# Minibinder designs against a bacterial BrxA/BrxB family bacilliredoxin

Target sequence: MFNILSRPPMYDQDAVQPMRDELIAVGFKELLTPEQVDDAINVKDDKTVLVMINSVCGCAAGSARPGVSLALQNDIIPDKLYTGFAGQERDAVDRIRQYINGFPPSSPSVALFKNGELLYFMRRMDIEGFTAEQIANTLVQVFKKYCNAKGPSITPEQFAQVQYAKQCGSKIPLFKG

Starting binder: DEEETNRQTFAYNVPYFTEADKRRFAELVRRYRELKAAGGPAMEELIQVFIAFNELLRRARAR

This is the structural model for those sequences.
């Protein structure tokens, strides 16, 4: 059965690629389909799963992506790192949000799971108005509480080379099909 | 209704709080707002409020 009914992305794929690359560079794998989301989150193996809902918005560029990336250089981090891009892979992100039970849709945002259950959720309102360093400090405390995997997610040399996407919001071209 | 606004903002779709949960929730929301307004010097306490808030919601959902 072909999945030819997927909703198109809102934004030009080339225009958002640097925002994806920024997270991939620090160890995230992208969740592109609802099936990939289920495979990532609905797992009963006592391992922690971090899911970032990526976004074109300014607080993603200025705070959430650099903050989460910095937090992953801690010595204690989640076992598995995933991301879904709000507005791009819309069916996958809708599925992620079904696991984020008890909260309205929020992007950017960061969720921590274990055994298919939500342990912690950092909403857009918990990101907006904070610096990347403050976001990282919050996440490091969350990781120390719930996680056991050894960081950093990449080497210090690799982290020094990470390229941060600066464009955001209305400057991002819409998808032309 | 401030209590309902707070639930919509902070605890959407939690089917039931006990009276103790309601008091704890209201306390955490007030503290969150105070600490956020205070900015960077209050950040360590604000982080503990974030964690406590998430724990309250998780326990309420598990019932």
């Amino acid at each position: 059965m072909f999945n030819i009914l997927s909703r198109p992305p809102m934004y030009d794929q080339d225009a958002v690629q640097p925002m994806r690359d920024e997270l991939i560079a620090v160890g995230f794998k992208e969740l592109l389909t609802p099936e990939q989301v289920d495979d990532a989150i609905n797992v009963k193996d006592d391992k922690t799963v971090l899911v970032m809902i990526n976004s074109v918005c300014g607080c993603a560029a200025g705070s959430a992506r650099p903050g989460v990336s910095l937090a992953l250089q801690n010595d204690i981090i989640p076992d598995k790192l995933y991301t879904g891009f709000a507005g791009q892979e819309r069916d996958a992100v809708d599925r992620i949000r079904q696991y984020i039970n008890g909260f309205p849709p929020s992007s950017p945002s960061v969720a921590l799971f274990k055994n298919g259950e939500l342990l912690y959720f950092m909403r857009r309102m918990d990101i907006e108005g904070f610096t990347a360093e403050q976001i990282a400090n919050t996440l490091v405390q969350v990781f120390k509480k719930y996680c056991n995997a050894k960081g950093p997610s990449i080497t210090p040399e690799q982290f020094a080379q990470v390229q941060y996407a600066k464009q955001c919001g209305s400057k991002i071209p819409l998808f032309k099909g | 209704d401030e209590e309902e606004t707070n639930r919509q903002t902070f605890a959407y779709n939690v089917p039931y709080f006990t009276e103790a949960d309601k008091r704890r929730f209201a306390e955490l929301v007030r503290r969150y707002r105070e600490l956020k307004a205070a900015g960077g010097p209050a950040m360590e306490e604000l982080i503990q409020v974030f964690i406590a808030f998430n724990e309250l919601l998780r326990r309420a959902r598990a019932r």

All structures and binding effects here were computed rather than measured, and could be mistaken.

## Design 1: N to D at position 13, L to A at 46, F to Y at 50, L to F at 57

After these changes, the binder showed a large predicted loss in affinity relative to the starting design, which remained the reference. Binder L46, F50 and L57 had rested against target F130, Y120 and F103, respectively. No reliable pose emerged to show which change mattered.

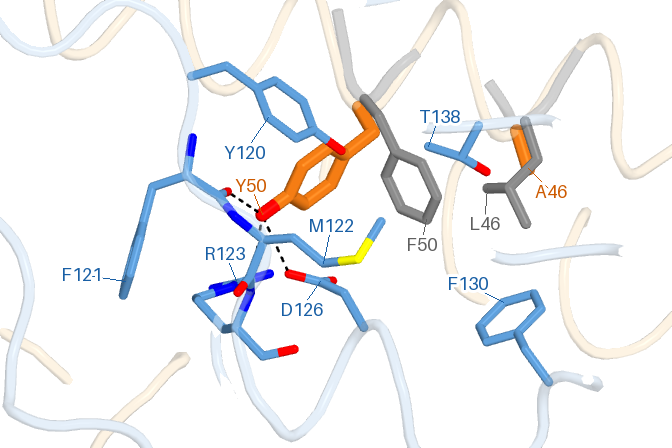
F to Y at position 50 and L to A at 46 near target Y120 and F130, with old side chains gray, new ones orange and target residues blue. In every panel, a dashed line is a polar contact in that particular model; the text goes by what most predictions agree on, which may be fewer bonds.

## Design 2: N to W at position 54, R to I at 61

This complex was likely far looser than the reference's, and its geometry was uncertain. Binder N54 and R61 had hydrogen-bonded to the target backbone at F121 and N101. Tryptophan may have been too bulky, and isoleucine's side chain cannot hydrogen-bond.

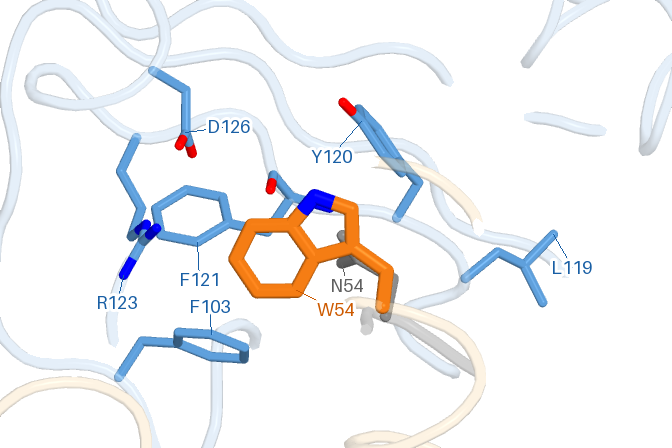
N to W at position 54 near target Y120 and F121.

## Design 3: A to F at position 11, Y to K at 32, E to Q at 44, F to A at 50

The prediction for this set was strongly affinity-reducing, with no dependable pose. Binder Y32 had lain against target M125, and binder F50 against target Y120, D126 and T138. Removing both rings plausibly cost buried surface.

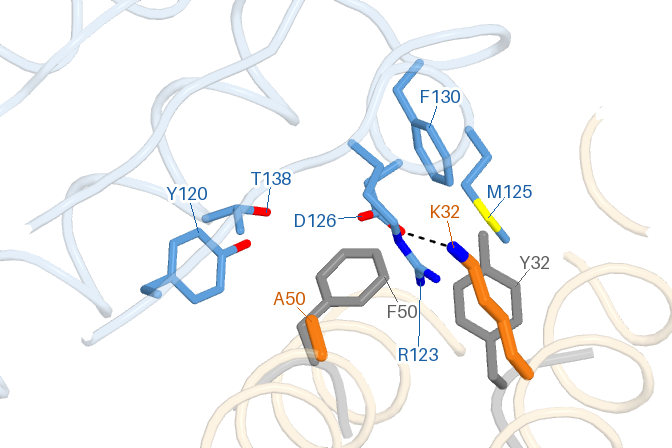
Y to K at position 32 and F to A at 50 near target M125 and Y120.

## Design 4: F to R at position 10, N to M at 54

With this pair, the binder likely ranked far below the reference and could not be placed reliably. Binder F10 had touched target R123 and M125, so an arginine there may have met charge repulsion. The methionine's own effect was unresolved.

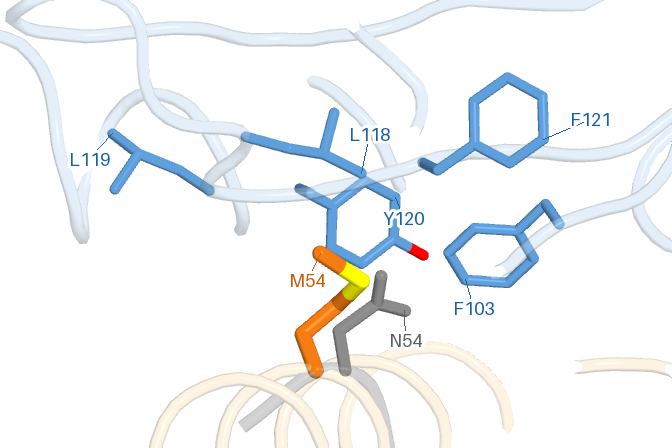
N to M at position 54, laid onto the earlier pose near target Y120 and F121.

## Design 5: N to D at position 13, F to I at 53

Grafting these changes onto the reference loosened its predicted grip. Binder D13 still grazed target G102, while binder position 53 lost its faint contact with target R123. The cost may have been indirect, since hydrogen bonds from binder Y12 and E44 to target G102 and N137 also disappeared.

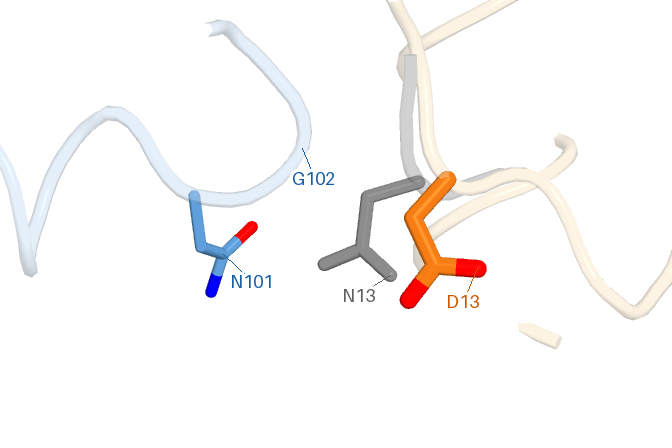
N to D at position 13 near target N101 and G102.

## Design 6: N to T at position 13, N to L at 54

After both changes, computed affinity fell far below the reference's, and no trustworthy pose remained. Leucine's side chain could not replace binder N54's hydrogen bond to the target F121 backbone, though that need not have been the cause.

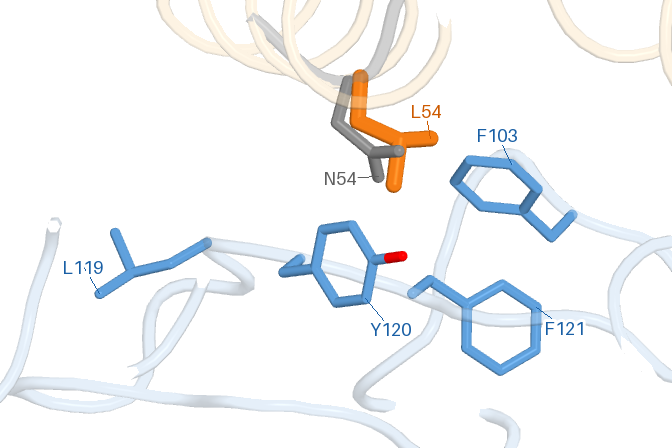
N to L at position 54 near target Y120 and F121.

## Design 7: T to E at position 9, Y to S at 12, N to I at 54, R to V at 61

The resulting complex was likely much looser than the reference's, with no credible arrangement. Binder T9 had touched target M125, and binder Y12 had covered target F103 and P104. Altering both while removing hydrogen-bonding side chains at 54 and 61 probably disturbed too much.

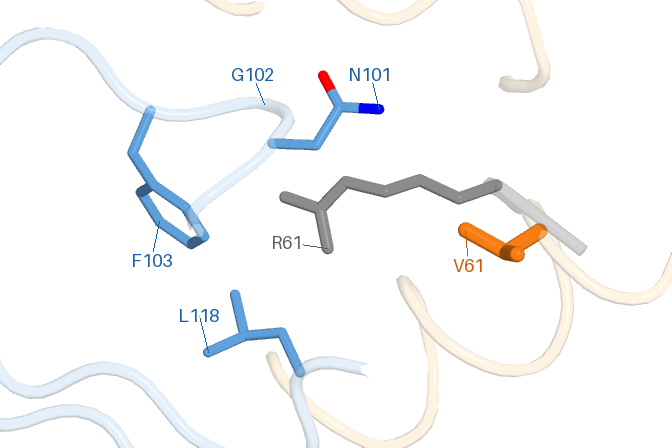
R to V at position 61, laid onto the earlier pose near target N101.

## Design 8: T to Y at position 5, N to M at 54

This pair was predicted to be strongly affinity-enhancing and became the reference. Binder T5 had made no stable contact, whereas Y5 hydrogen-bonded to the target P104 backbone and lay against target P104, S106, R123 and M125. Binder M54 traded its predecessor's hydrogen bond for broader packing against target F103, L118, Y120 and F121. Because M54 had also appeared in design 4, tyrosine's reach was a tempting explanation, but neither change was tested alone.

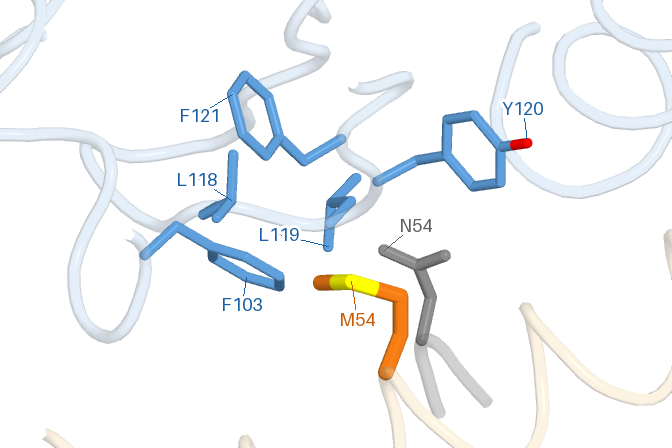
N to M at position 54 near target F103, L118, Y120 and F121.

## Design 9: Y to R at position 5, K to L at 36

With these changes, the binder likely ranked far below the new reference. Of the tyrosine's partners, binder R5 kept only target M125, and it may have been repelled by target R123. Binder L36 still met target F130 but lost lysine's hydrogen bond to the target M125 backbone.

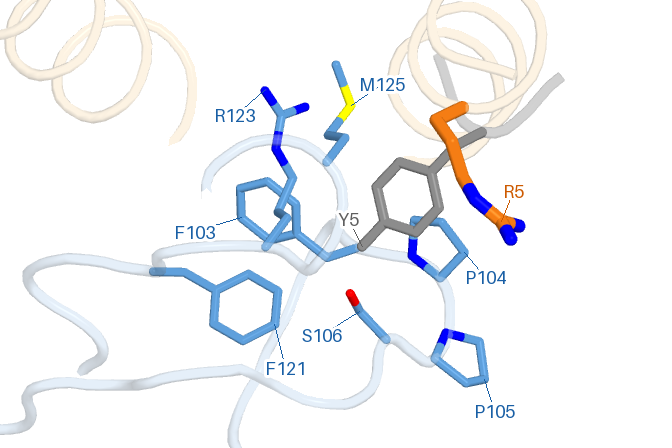
Y to R at position 5 near target R123 and M125.

## Design 10: Y to Q at position 5, F to L at 50

Adding this pair improved the modelled grip, and the design became the reference. Binder Q5 only brushed target P104, P105 and M125, and binder L50 kept target Y120 while giving up F121 and R123. Binder Y32 and I47 regained packing against target M125 and N137. Leucine may have let the helices settle, but the local contacts did not explain the gain.

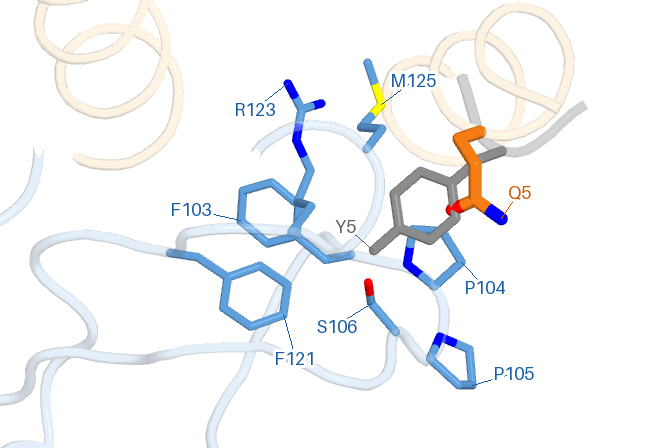
Y to Q at position 5 near target P104, P105 and M125.

## Design 11: E to S at position 2, I to L at 47

After these changes, the binder showed a predicted loss in affinity against the reference. Binder S2 still touched target M125, but binder L47 exchanged target N137 and T138 for Y120. Binder E44 and Q48 lost their hydrogen bonds to target Q141, suggesting that side-chain branching at 47 helped position its neighbours.

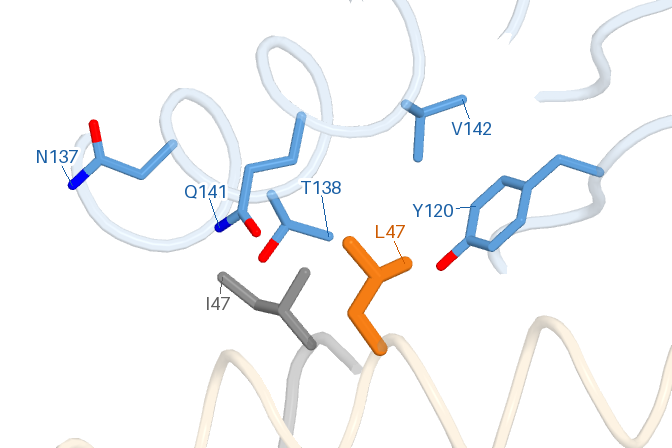
I to L at position 47 near target Y120, T138 and Q141.

## Design 12: E to R at position 44, L to A at 46, E to R at 55, R to Y at 61

This complex was likely far looser than the reference's. Binder E44 had hydrogen-bonded to target N137 and Q141, and binder E55 to target Y146. The binder adopted another pose, with positions 44, 46 and 55 disengaged and Y61 against target P66 and K166. The charge reversals may have disfavored the original site.

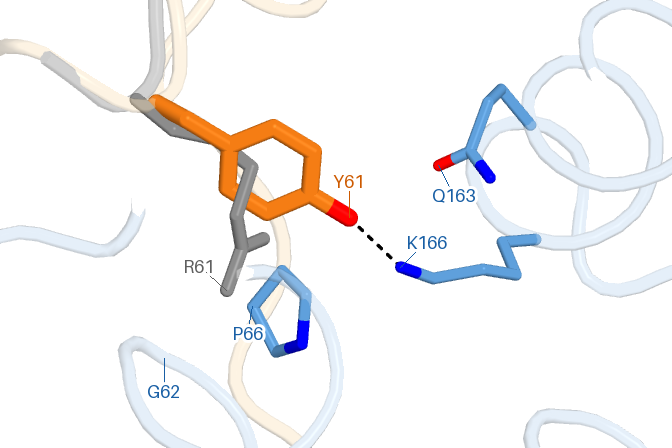
R to Y at position 61 near target P66 and K166, with the old binder laid onto the new pose.

## Design 13: I to V at position 47, L to A at 50

These truncations were computed to be strongly affinity-reducing. Binder V47 no longer reached target N137, binder A50 scarcely met target Y120, and binder E44 lost its bond to target Q141. The smaller side chains probably left the interface underfilled.

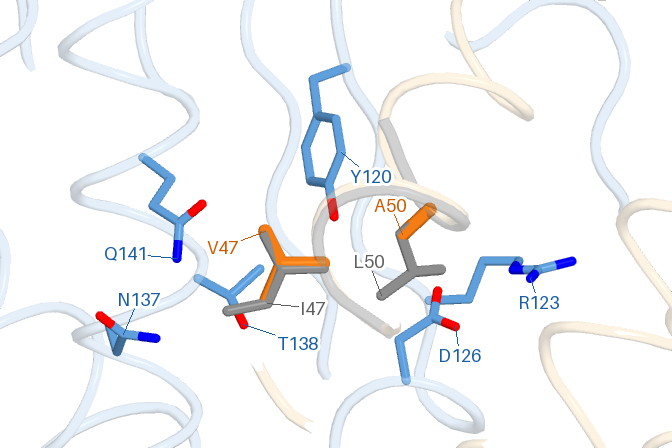
I to V at position 47 and L to A at 50 near target N137 and Y120.

## Design 14: E to F at position 55, R to M at 58

With this pair, the binder likely ranked far beneath the reference. Binder E55 and R58 had engaged target Y146 and L119. In a different pose, binder F55 lay against target L70 and E133, while binder M58 found no steady partner. The added hydrophobic surface may have favored another patch.

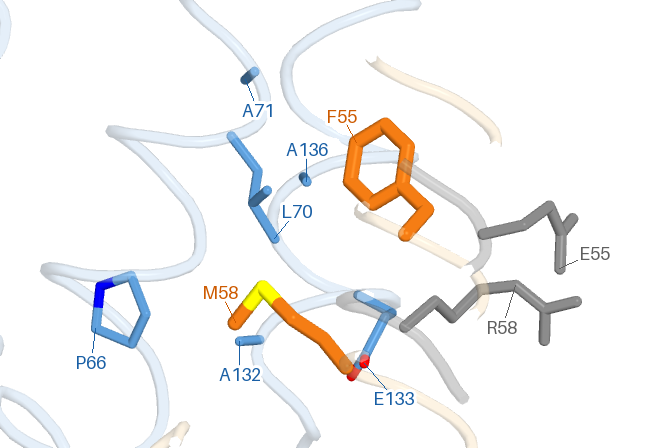
E to F at position 55 and R to M at 58, with target L70 and E133 and the old binder laid onto the new pose.

## Design 15: M to L at position 43, L to Y at 50

Grafting these onto the reference greatly loosened its predicted grip. Binder L43 kept target Q134 but lost F130. Binder Y50 gained a hydrogen bond to the target F121 backbone, yet binder E2, T9 and N13 lost contacts, so the larger ring may have displaced the first helix.

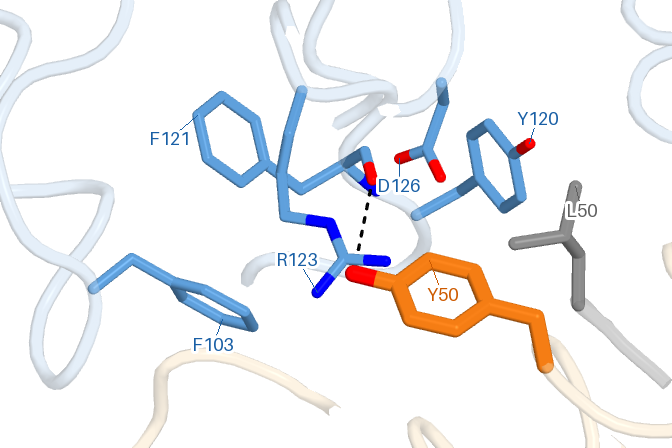
L to Y at position 50 near target Y120, F121 and R123.

## Design 16: Q to Y at position 5, Y to I at 12, L to M at 50, M to N at 54

After these changes, the binder showed a predicted gain in affinity and became the reference. Binder Y5 and N54 restored hydrogen bonds to the target backbone at P104 and F121. Binder I12 kept target G102 and P104 but not F103, and binder M50 met target D126 in place of Y120. The restored bonds and tyrosine packing plausibly helped, though no change was isolated.

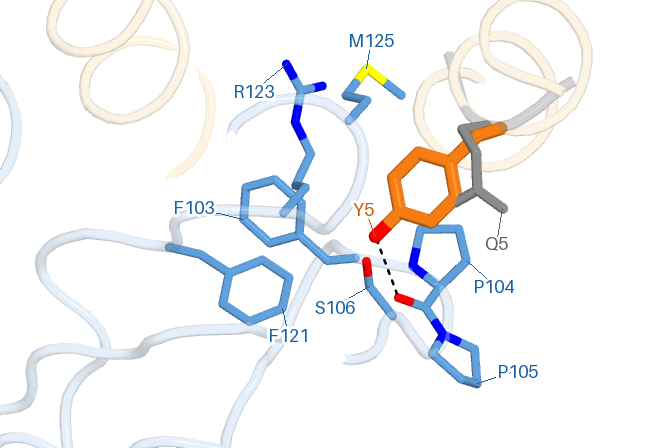
Q to Y at position 5 near target P104, S106, R123 and M125.

## Design 17: Y to F at position 5, L to A at 46, F to Y at 53, E to Q at 55

This complex was likely looser than the reference's. Binder F5 kept the ring packing but lacked the hydroxyl to bond with target P104. Binder A46 lost target F130, and binder Q55 only skimmed target K145 and Y146. New packing between binder Y53 and target F103 apparently did not compensate.

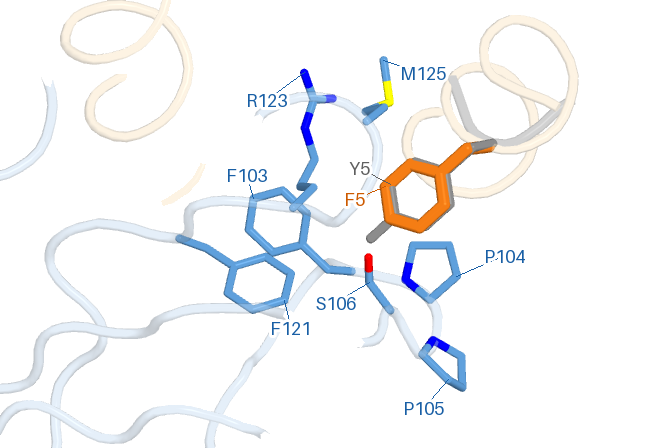
Y to F at position 5 near target F103 and P104.

## Final design and target preferences

Design 16 was the best overall and was predicted to bind far better than the start. It carried T to Y at position 5, Y to I at position 12 and F to M at position 50.

Final binder: DEEEYNRQTFAINVPYFTEADKRRFAELVRRYRELKAAGGPAMEELIQVMIAFNELLRRARAR

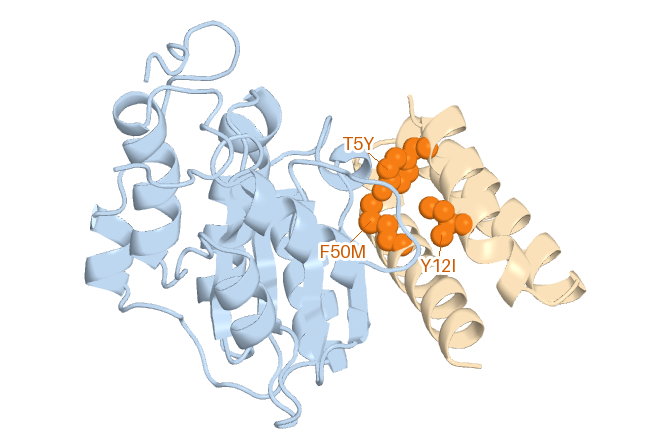
The final complex, with the target pale blue, the binder pale orange and side chains differing from the start as orange spheres.

Changes always came in groups, so individual preferences were inferences. The predictions favored tyrosine at binder position 5, bridging the target loops around P104 and M125, although glutamine also served alongside binder L50. They favored hydrogen bonds to the target backbone from binder N13, Y32, K36 and N54, with methionine workable at 54 alongside Y5.

On the binder's third helix, they favored M43 and L46 against target F130, isoleucine at 47 against target N137, T138 and Q141, and a medium-sized leucine or methionine at 50. Binder E44 and E55 supplied hydrogen bonds to target N137, Q141 and Y146. The predictions disfavored designs with alanine at binder position 46 or 50, tyrosine at 50, arginine at 5 or 10, or a replacement for either of those glutamates.